# A helical minibinder against a PPOX class enzyme

The starting design is a 79-residue minibinder that lays its third and fourth helices across the strands and loops of its target, a PPOX class probable F420-dependent enzyme from the Terrabacteria group. All structures and binding effects described here are computed predictions, not measurements.

Target sequence: MTEKATIPDEYKELLDAPVAILATNGPSGRPQVSAISFLYDAEDGLIKISLNDTRQKMKNLRRDPKCTLLIVDPQTPFRTLEIRADAEIQPDPDFSWCARIGQGKYNADFRVHDKPGETRSLVILHPKRVVGTDLRR

Starting design: SERELIKALISVGSKLREKSKSPEVKKALSDMMDELRELLKSGESNIQFVVQSVNATDIIAKEQGEEENLKELYVVLGQ

Modelled complex:
Amino acid sequence: MTEKATIPDEYKELLDAPVAILATNGPSGRPQVSAISFLYDAEDGLIKISLNDTRQKMKNLRRDPKCTLLIVDPQTPFRTLEIRADAEIQPDPDFSWCARIGQGKYNADFRVHDKPGETRSLVILHPKRVVGTDLRR
Amino acid sequence: SERELIKALISVGSKLREKSKSPEVKKALSDMMDELRELLKSGESNIQFVVQSVNATDIIAKEQGEEENLKELYVVLGQ
Repeated sequence: MTEKATIPDEYKELLDAPVAILATNGPSGRPQVSAISFLYDAEDGLIKISLNDTRQKMKNLRRDPKCTLLIVDPQTPFRTLEIRADAEIQPDPDFSWCARIGQGKYNADFRVHDKPGETRSLVILHPKRVVGTDLRR
Repeated sequence: SERELIKALISVGSKLREKSKSPEVKKALSDMMDELRELLKSGESNIQFVVQSVNATDIIAKEQGEEENLKELYVVLGQ
């Protein structure tokens, strides 16, 4: 184990995966998991997520920022990258981060189904521990 | 809920299959929908399986130059 929470080079290709699984702490402390879209921002090496402020996972993160992101290799279920992190939440009032993530990585408008008046925030994952696993080896 | 996510992915997958011009992408979308329908029938929860089904489709769509066609799937997933 290293003192730094850095992504091993051989697992960096998994950062291009279209979806990951985010685990957050529900109101009772019981973990809740969901699929999410994400961006690895090469400028600062941090994972960034655009979330509608009304989502349960956003409420969970505001209460308890501890979370885990799991990226499964699209080509094999036996290879994964787990990022244990603390979430930082920043308002995104002009939706610039929503657009940067949605259009930039996905060529998609994440807001097509948002209701009028709903807001979004940028969630930045600060890694505490990173674990790559490959059960084929 | 995971059941609602799966139903939305099946619905969007069907729409995207009709729009696709690639037999490979059409097959991938059909396989995804079949896998997701089986998960619904089982009553089991398996978010990793859902993600893997979409990931497999995304790989084929990128290879066939149809990644734009998958944007609606990402809207469902990213919300």

Along binder helix 3, Ile47 rests on target Ser34 and Ala35, Val51 on target Val19, and both Asn55 and Ile59 on target Pro74. In helix 4, Glu68 hydrogen-bonds to target Asn107, Tyr74 lies against target Pro18 and Tyr106, and Leu77 meets target Val19. The binder ends in Gln79, whose backbone forms a hydrogen bond with target Arg55.

## The contact faces of helices 3 and 4

Trial 1, Q48G+K71Q, gives a large predicted gain in affinity. Binder Gln48 only grazes target Ile21, and the glycine replacing it has no lasting contact. On helix 4, Lys71 brushes target Tyr106, Asn107 and Ala108, while Gln71 sits just as lightly by target Lys105 and Tyr106.

The firmer new contacts lie elsewhere. Binder Ile47 reaches target Val33, binder Val75 meets target Tyr106 as binder Tyr74 leaves it, and binder Gly78 bonds backbone to backbone with target Ser37. Shedding bulk or charge may let the helices settle better, but neither edit can be credited alone. Both are carried forward.

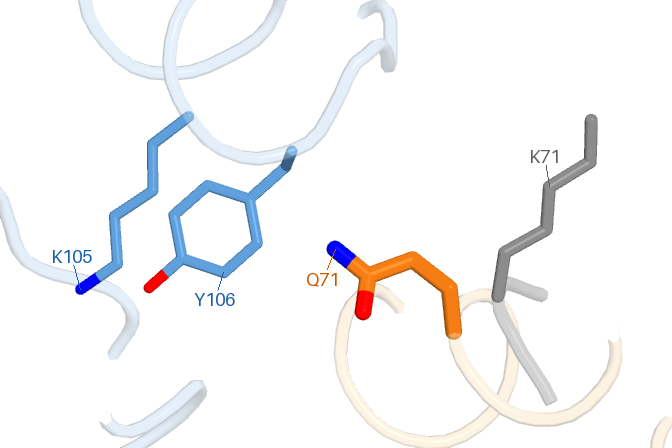
K71Q beside target Lys105 and Tyr106, with the old binder laid onto the new pose, the old side chain gray, the new one orange and target residues blue. In every panel, a dashed line is a polar contact in that particular model; the description keeps to bonds found in a majority of the models.

In trial 2, V51Y+Q71W, predicted binding is far weaker than for the best design so far. Binder Val51 lightly touches target Val19, Ile21 and Ala35, as binder Gln71 does target Lys105 and Tyr106. With two large aromatics in their place, the binder has no reliable placement. Light contact need not mean spare room, and either ring could be too big. The pair is dropped.

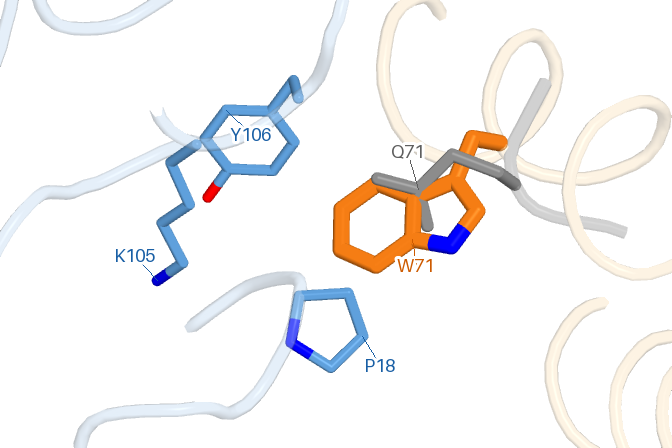
Q71W with target Pro18, Lys105 and Tyr106.

Trial 3, D58V, is expected to enhance affinity and is kept. Asp58 on binder helix 3 skims target Gln75, whereas Val58 has no persistent partner, so direct contacts do not explain the gain. One possibility is that a small nonpolar group is easier to shield from water at the edge of the interface than a carboxylate.

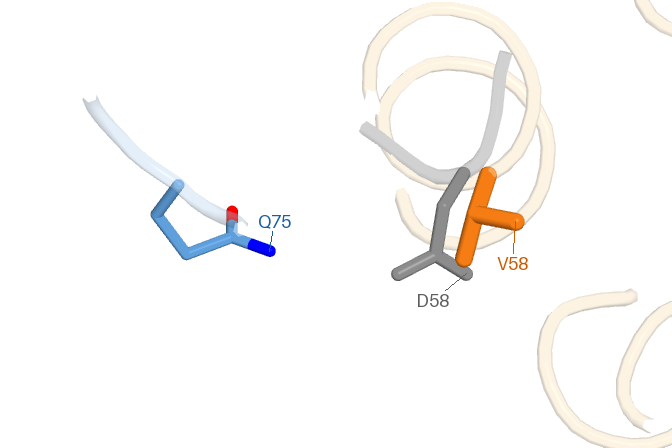
D58V with target Gln75.

With I47F in trial 4, predicted affinity decreases sharply. Binder Ile47 nestles against four target strand residues, Ile21, Val33, Ser34 and Ala35, and the phenylalanine variant cannot be placed with confidence. Both side chains are hydrophobic, so this patch probably selects for shape, accepting a compact branched group more readily than a broad ring. Ile47 stays.

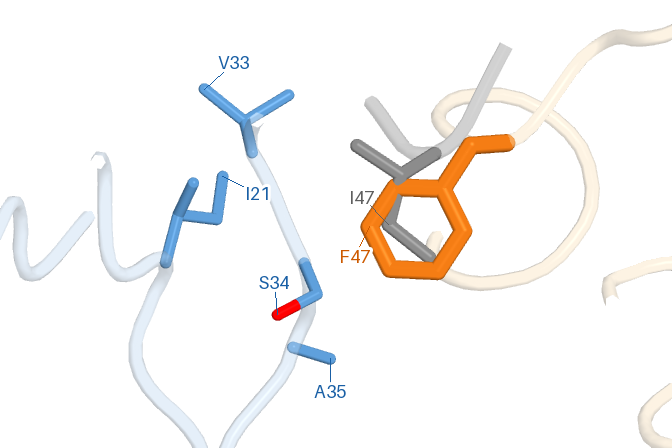
I47F among target Ile21, Val33, Ser34 and Ala35.

## The helix ends and neighboring target loops

Trial 5, K62L, is predicted to weaken binding greatly and is set aside. Lys62, late in binder helix 3, makes only glancing contact with target Gln75, and Leu62 holds no contact. Yet at the other end of the helix, Ile47 loses its packing against target Ile21, Val33 and Ser34. The edit may disturb how the whole helix sits, which would let a peripheral position matter more than its own contacts suggest.

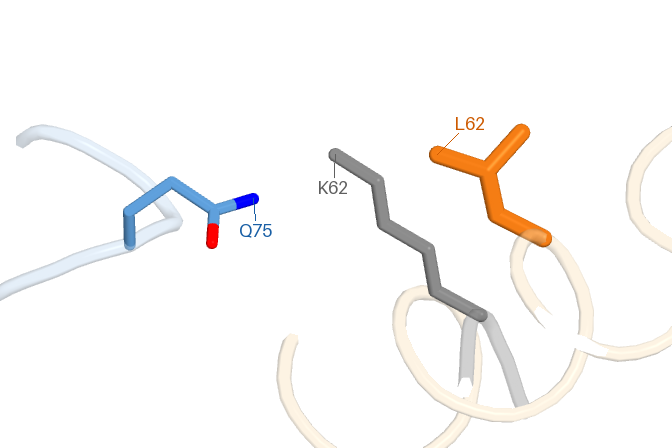
K62L with target Gln75.

Trial 6, V75A+Q79M, leaves predicted affinity about the same. Binder Val75 packs against target Tyr106, Ala108 and Phe110, while the smaller alanine merely brushes target Ala108, Asp109, Val112 and His113. Binder Gln79 lies on target Phe110 and His113 and hydrogen-bonds to target Arg120; methionine keeps the histidine contact and bonds through its backbone to target Arg55.

The binder also shifts. Its Val51 gains target Val19 and Ala35 and its Gln52 gains target Val72, while its Ile47, Ile59 and Tyr74 lose target Ile21, Gln75 and Val19, respectively. These exchanges may roughly cancel, and neither edit is kept.

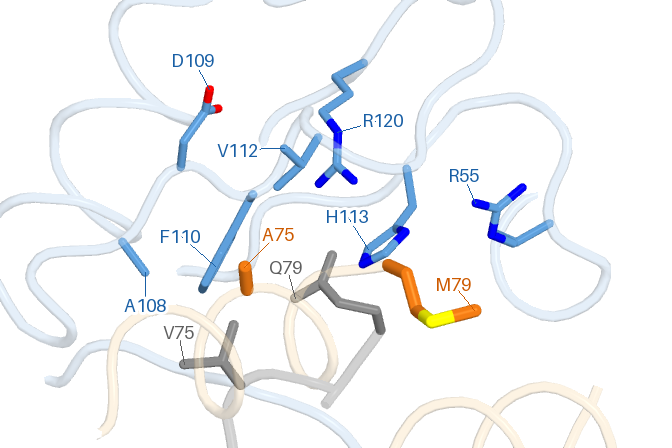
V75A+Q79M with target Arg55, Ala108, Asp109, Phe110, Val112, His113 and Arg120.

Trial 7, N55I+K62T, brings a large predicted loss. Beforehand, binder Asn55 rests on target Pro74 and binder Lys62 grazes target Gln75; afterwards, no dependable bound arrangement emerges. Both replacements branch at the beta carbon, which could strain helix 3. Since changing Lys62 alone is already costly in trial 5, the loss cannot be pinned on N55I. Both are discarded.

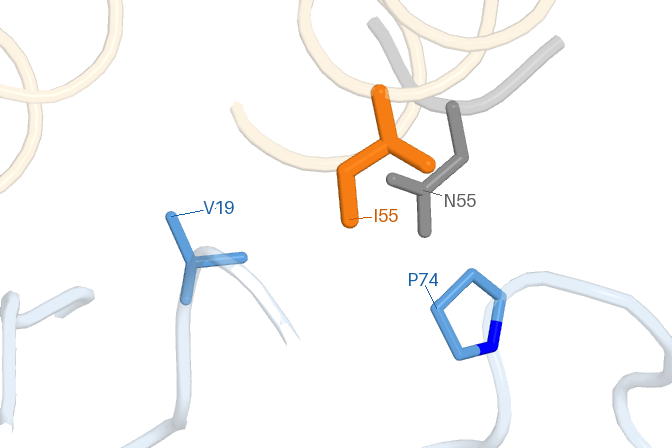
N55I with target Val19 and Pro74.

In trial 8, K62Y+V75D is expected to reduce affinity severely, and the best design so far stands. The variant has no trustworthy pose from which to read new contacts. Aspartate would put a charge where binder Val75 meets the largely nonpolar target Tyr106, Ala108 and Phe110. That is a plausible penalty, but the binder also gives up its lysine near target Gln75, and the two effects cannot be separated.

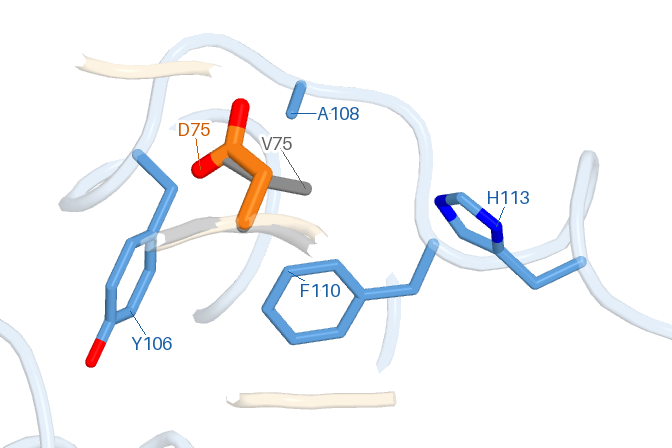
V75D, with the variant laid onto the earlier design's pose, beside target Tyr106, Ala108, Phe110 and His113.

Predicted binding is much weaker with I59Y in trial 9. Binder Ile59 leans on target Gln75, but tyrosine finds no stable contact, and binder Asn55, one turn away, loses target Pro74. The ring may be too bulky to fit beside this loop, easing that stretch of helix 3 away from it. Isoleucine is retained.

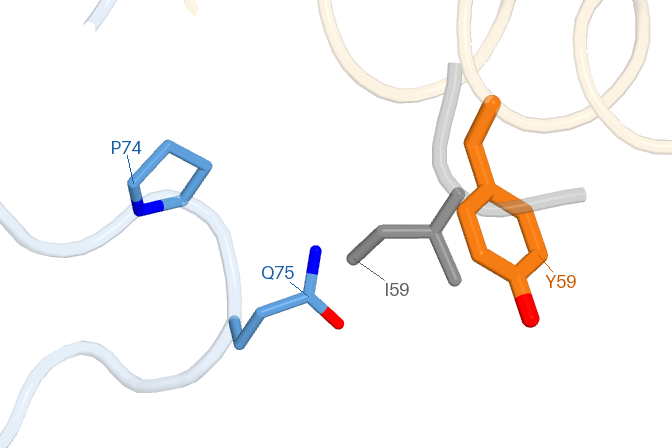
I59Y with target Pro74 and Gln75.

## Helix 4, the tail and the target's Val72 region

In trial 10, N69L, predicted affinity increases. Neither asparagine nor leucine at this helix 4 position holds a contact with the target, but the pose moves. Binder Val51 now packs against target Val19 and Ala35, and binder Gln52 against target Val72. In exchange, binder Ile59 leaves target Gln75, and binder Tyr74 leaves target Pro18 and Val19. Leucine favors a helix more than asparagine does, so the benefit may come through the binder's own fold. N69L joins the best design so far.

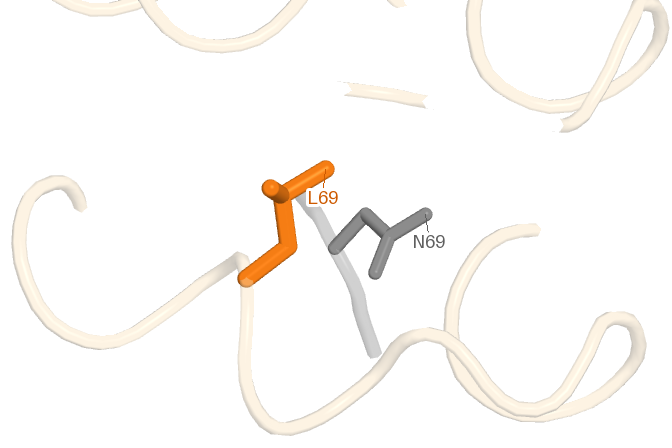
N69L, with no target residue close enough to be drawn.

Trial 11, Q52R, is predicted to weaken binding and is not kept. On binder helix 3, Gln52 lies against target Val72 and hydrogen-bonds to the backbone of target Asp73. Arginine keeps neither interaction and finds no substitute. Its longer, charged side chain seems less suited than a neutral amide to this mix of nonpolar surface and backbone.

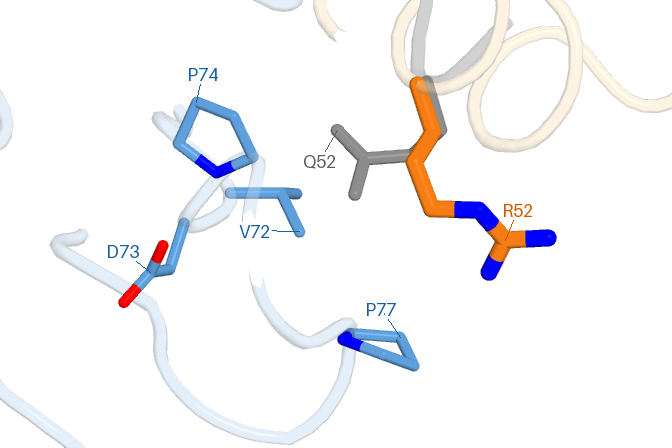
Q52R with target Val72, Asp73, Pro74 and Pro77.

Trial 12, G78A, also gives a predicted loss. At the end of binder helix 4, alanine preserves glycine's backbone hydrogen bond to target Arg120 and adds packing against target Phe110. However, binder Leu77 loses its backbone bond to target Ser37, and binder Asn55 loses both its packing with target Val19 and its bond to that residue's backbone. Making room for the methyl group apparently costs more than the new contact returns, and Gly78 stays.

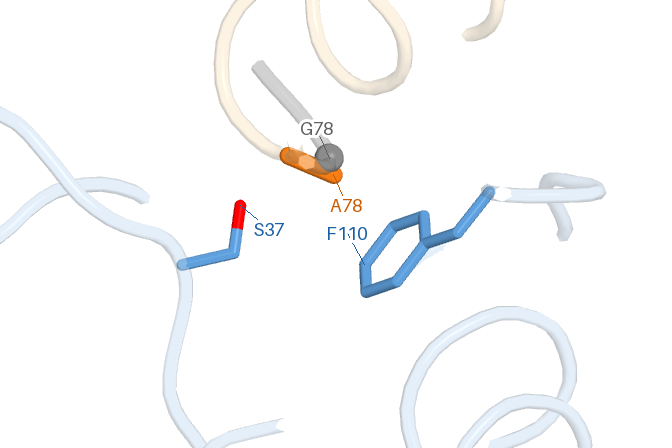
G78A with target Ser37 and Phe110.

With Q79S in trial 13, predicted binding is essentially unchanged. The binder's terminal glutamine hydrogen-bonds to the backbone of target Ala35 and to target Lys57. Serine gives up both bonds but retains the main-chain links to target Asn52 and Arg55, suggesting that the backbone does the useful work here. The edit is not adopted in this trial.

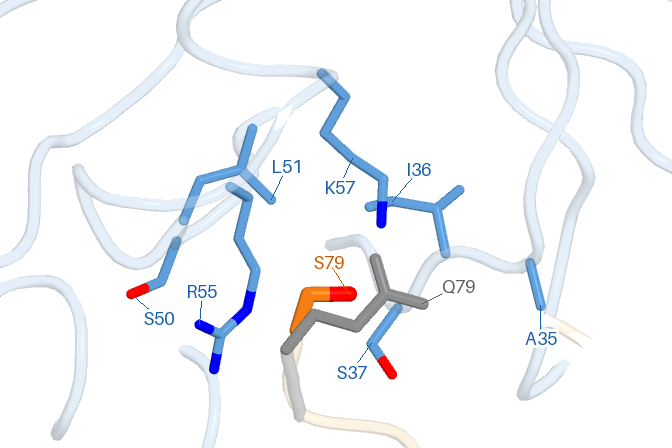
Q79S with target Ala35, Ile36, Ser37, Ser50, Leu51, Arg55 and Lys57.

Trial 14, Q52E+I59W, is expected to reduce affinity greatly, and both edits are dropped. Binder Glu52 only skims target Val72 and Pro77, without glutamine's bond to the target Asp73 backbone. Binder Trp59 lies on target Gln75, where isoleucine lay on target Pro74.

In the shifted pose, binder Tyr74 gains target Pro18 and Val19 and binder Val75 gains target Ala108, but binder Val51 loses target Val19 and Ala35 and binder Asn55 loses target Pro18. Either the new charge or another large ring at position 59 could be unseating helix 3.

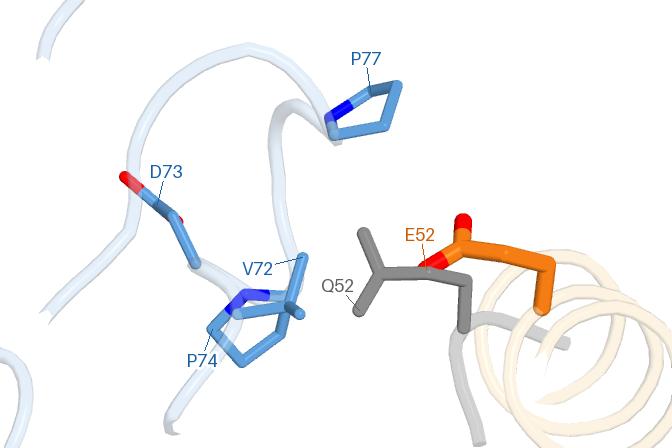
Q52E with target Val72, Asp73, Pro74 and Pro77.

## The tail and a binder loop outside the interface

Trial 15, S22D+Q79S, makes predicted binding far stronger, and both edits go forward. Binder position 22 lies in a loop and has no lasting target contact as either serine or aspartate. Binder Ser79 bonds through its backbone to target Arg55 and Arg120, giving up glutamine's links to target Ala35, Asn52 and Lys57.

Elsewhere, binder Val54, Tyr74 and Leu77 gain packing against target Val19, Pro18 and Ala35, respectively. Binder Val51 releases target Ala35, and binder Gln52 releases target Val72 and Asp73, so those contacts appear dispensable in this design.

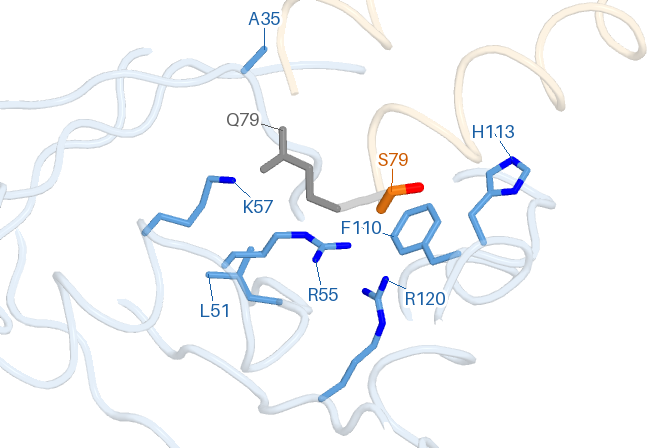
Q79S with target Ala35, Leu51, Arg55, Lys57, Phe110, His113 and Arg120.

Trial 16, the reversal S79Q, leaves predicted affinity about level, so Ser79 stays. Glutamine keeps the backbone bond to target Arg55 but not the one to target Arg120, and binder Tyr74 loses target Pro18.

Because this variant holds the previous gain with only S22D left of that pair, the credit goes to the aspartate. The contacts do not reveal why. Aspartate often caps the start of a helix, so it may steady the binder's fold.

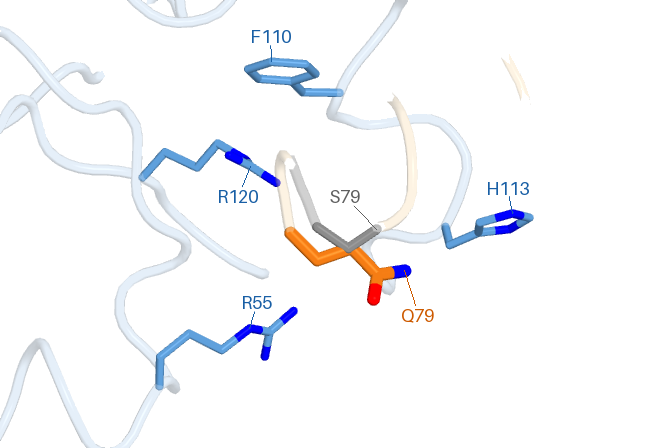
S79Q with target Arg55, Phe110, His113 and Arg120.

## Around target Pro74, Pro18 and Tyr106

Trial 17, I59A, has no appreciable effect on predicted binding and is not carried forward. Binder Ile59 packs against target Pro74, while alanine makes no lasting contact, so that packing seems to contribute little. This also helps interpret trial 9: tyrosine's cost more likely comes from added bulk than from the loss of isoleucine's contact.

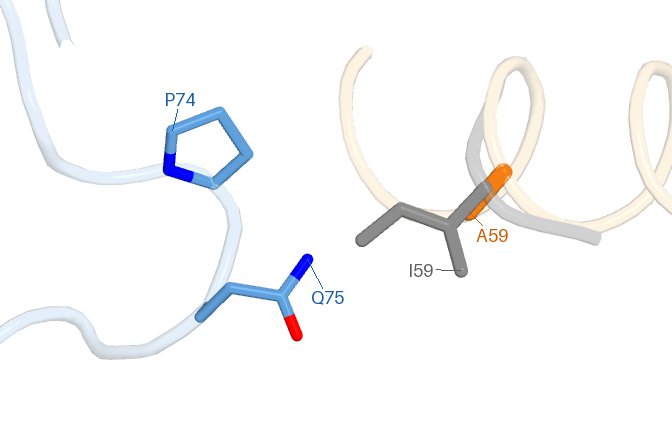
I59A with target Pro74 and Gln75.

In trial 18, V54F+Y74I, predicted affinity decreases steeply. Binder Phe54 still meets target Val19, as valine does. Binder Ile74 keeps tyrosine's contact with target Tyr106 but trades target Pro18 for Ala108. Helix 3 picks up contacts, Val51 with target Ala35 and Asn55 with target Pro18 and the target Val19 backbone, yet binder Leu77 comes off target Ala35, Ile36 and Ser37. Displacing that leucine is a plausible cause, though either edit could be responsible. Neither is kept.

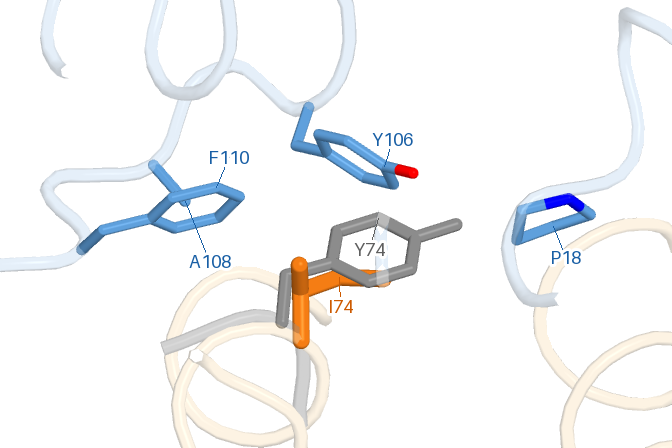
Y74I with target Pro18, Tyr106, Ala108 and Phe110.

Trial 19, Y74F, is predicted to leave binding much as it is. Phenylalanine at binder position 74 lies against target Pro18 and Tyr106 just as tyrosine does, which suggests that the ring supplies the contact and the hydroxyl adds little. Tyr74 remains.

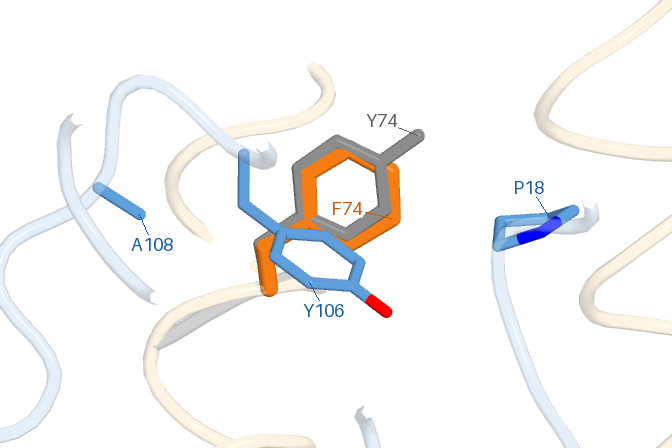
Y74F with target Pro18, Tyr106 and Ala108.

## The interface as a whole

The overall best design is the one from trial 15, carrying S22D+Q48G+D58V+N69L+K71Q+Q79S. Its predicted binding is far stronger than that of the start, and its interface is modelled with confidence.

Final design: SERELIKALISVGSKLREKSKDPEVKKALSDMMDELRELLKSGESNIGFVVQSVNATVIIAKEQGEEELLQELYVVLGS

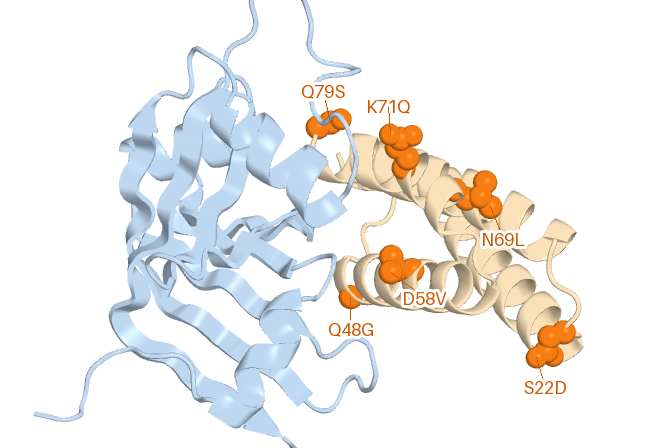
The whole final complex, with the target pale blue, the binder pale orange and side chains that differ from the start as orange spheres.

The predictions favor compact aliphatic side chains against the target's strands and the adjoining loop. Binder Ile47 covers target Ile21, Val33, Ser34 and Ala35, and binder Leu77 covers target Val19, Ala35, Ile36 and Ser37. Binder Val51 and Val54 close around target Val19, with binder Val58 on target Pro18 and binder Asn55 and Ile59 on target Pro74. Alanine serves about as well at position 59.

On helix 4, they favor tyrosine or phenylalanine at position 74, against target Pro18 and Tyr106. A small nonpolar residue appears to suit position 75, where valine ends up on target Val112 and His113, while binder Gln71 bonds to the target Asn107 backbone and rests on target Ala108. Glycine is preferred to alanine at 78. The tail engages target Arg55 and Arg120 through its backbone, and serine and glutamine do equally well at 79. Away from the target, binder Asp22 and Leu69 are favored, perhaps for supporting the fold.

The predictions argue against aromatic bulk at binder positions 47 and 59, arginine at 52 and replacing Lys62. Large rings at 51, 54 or 71, acidic residues at 52 or 75, and isoleucine at 55 or 74 also merit caution, although each appears only alongside a second edit.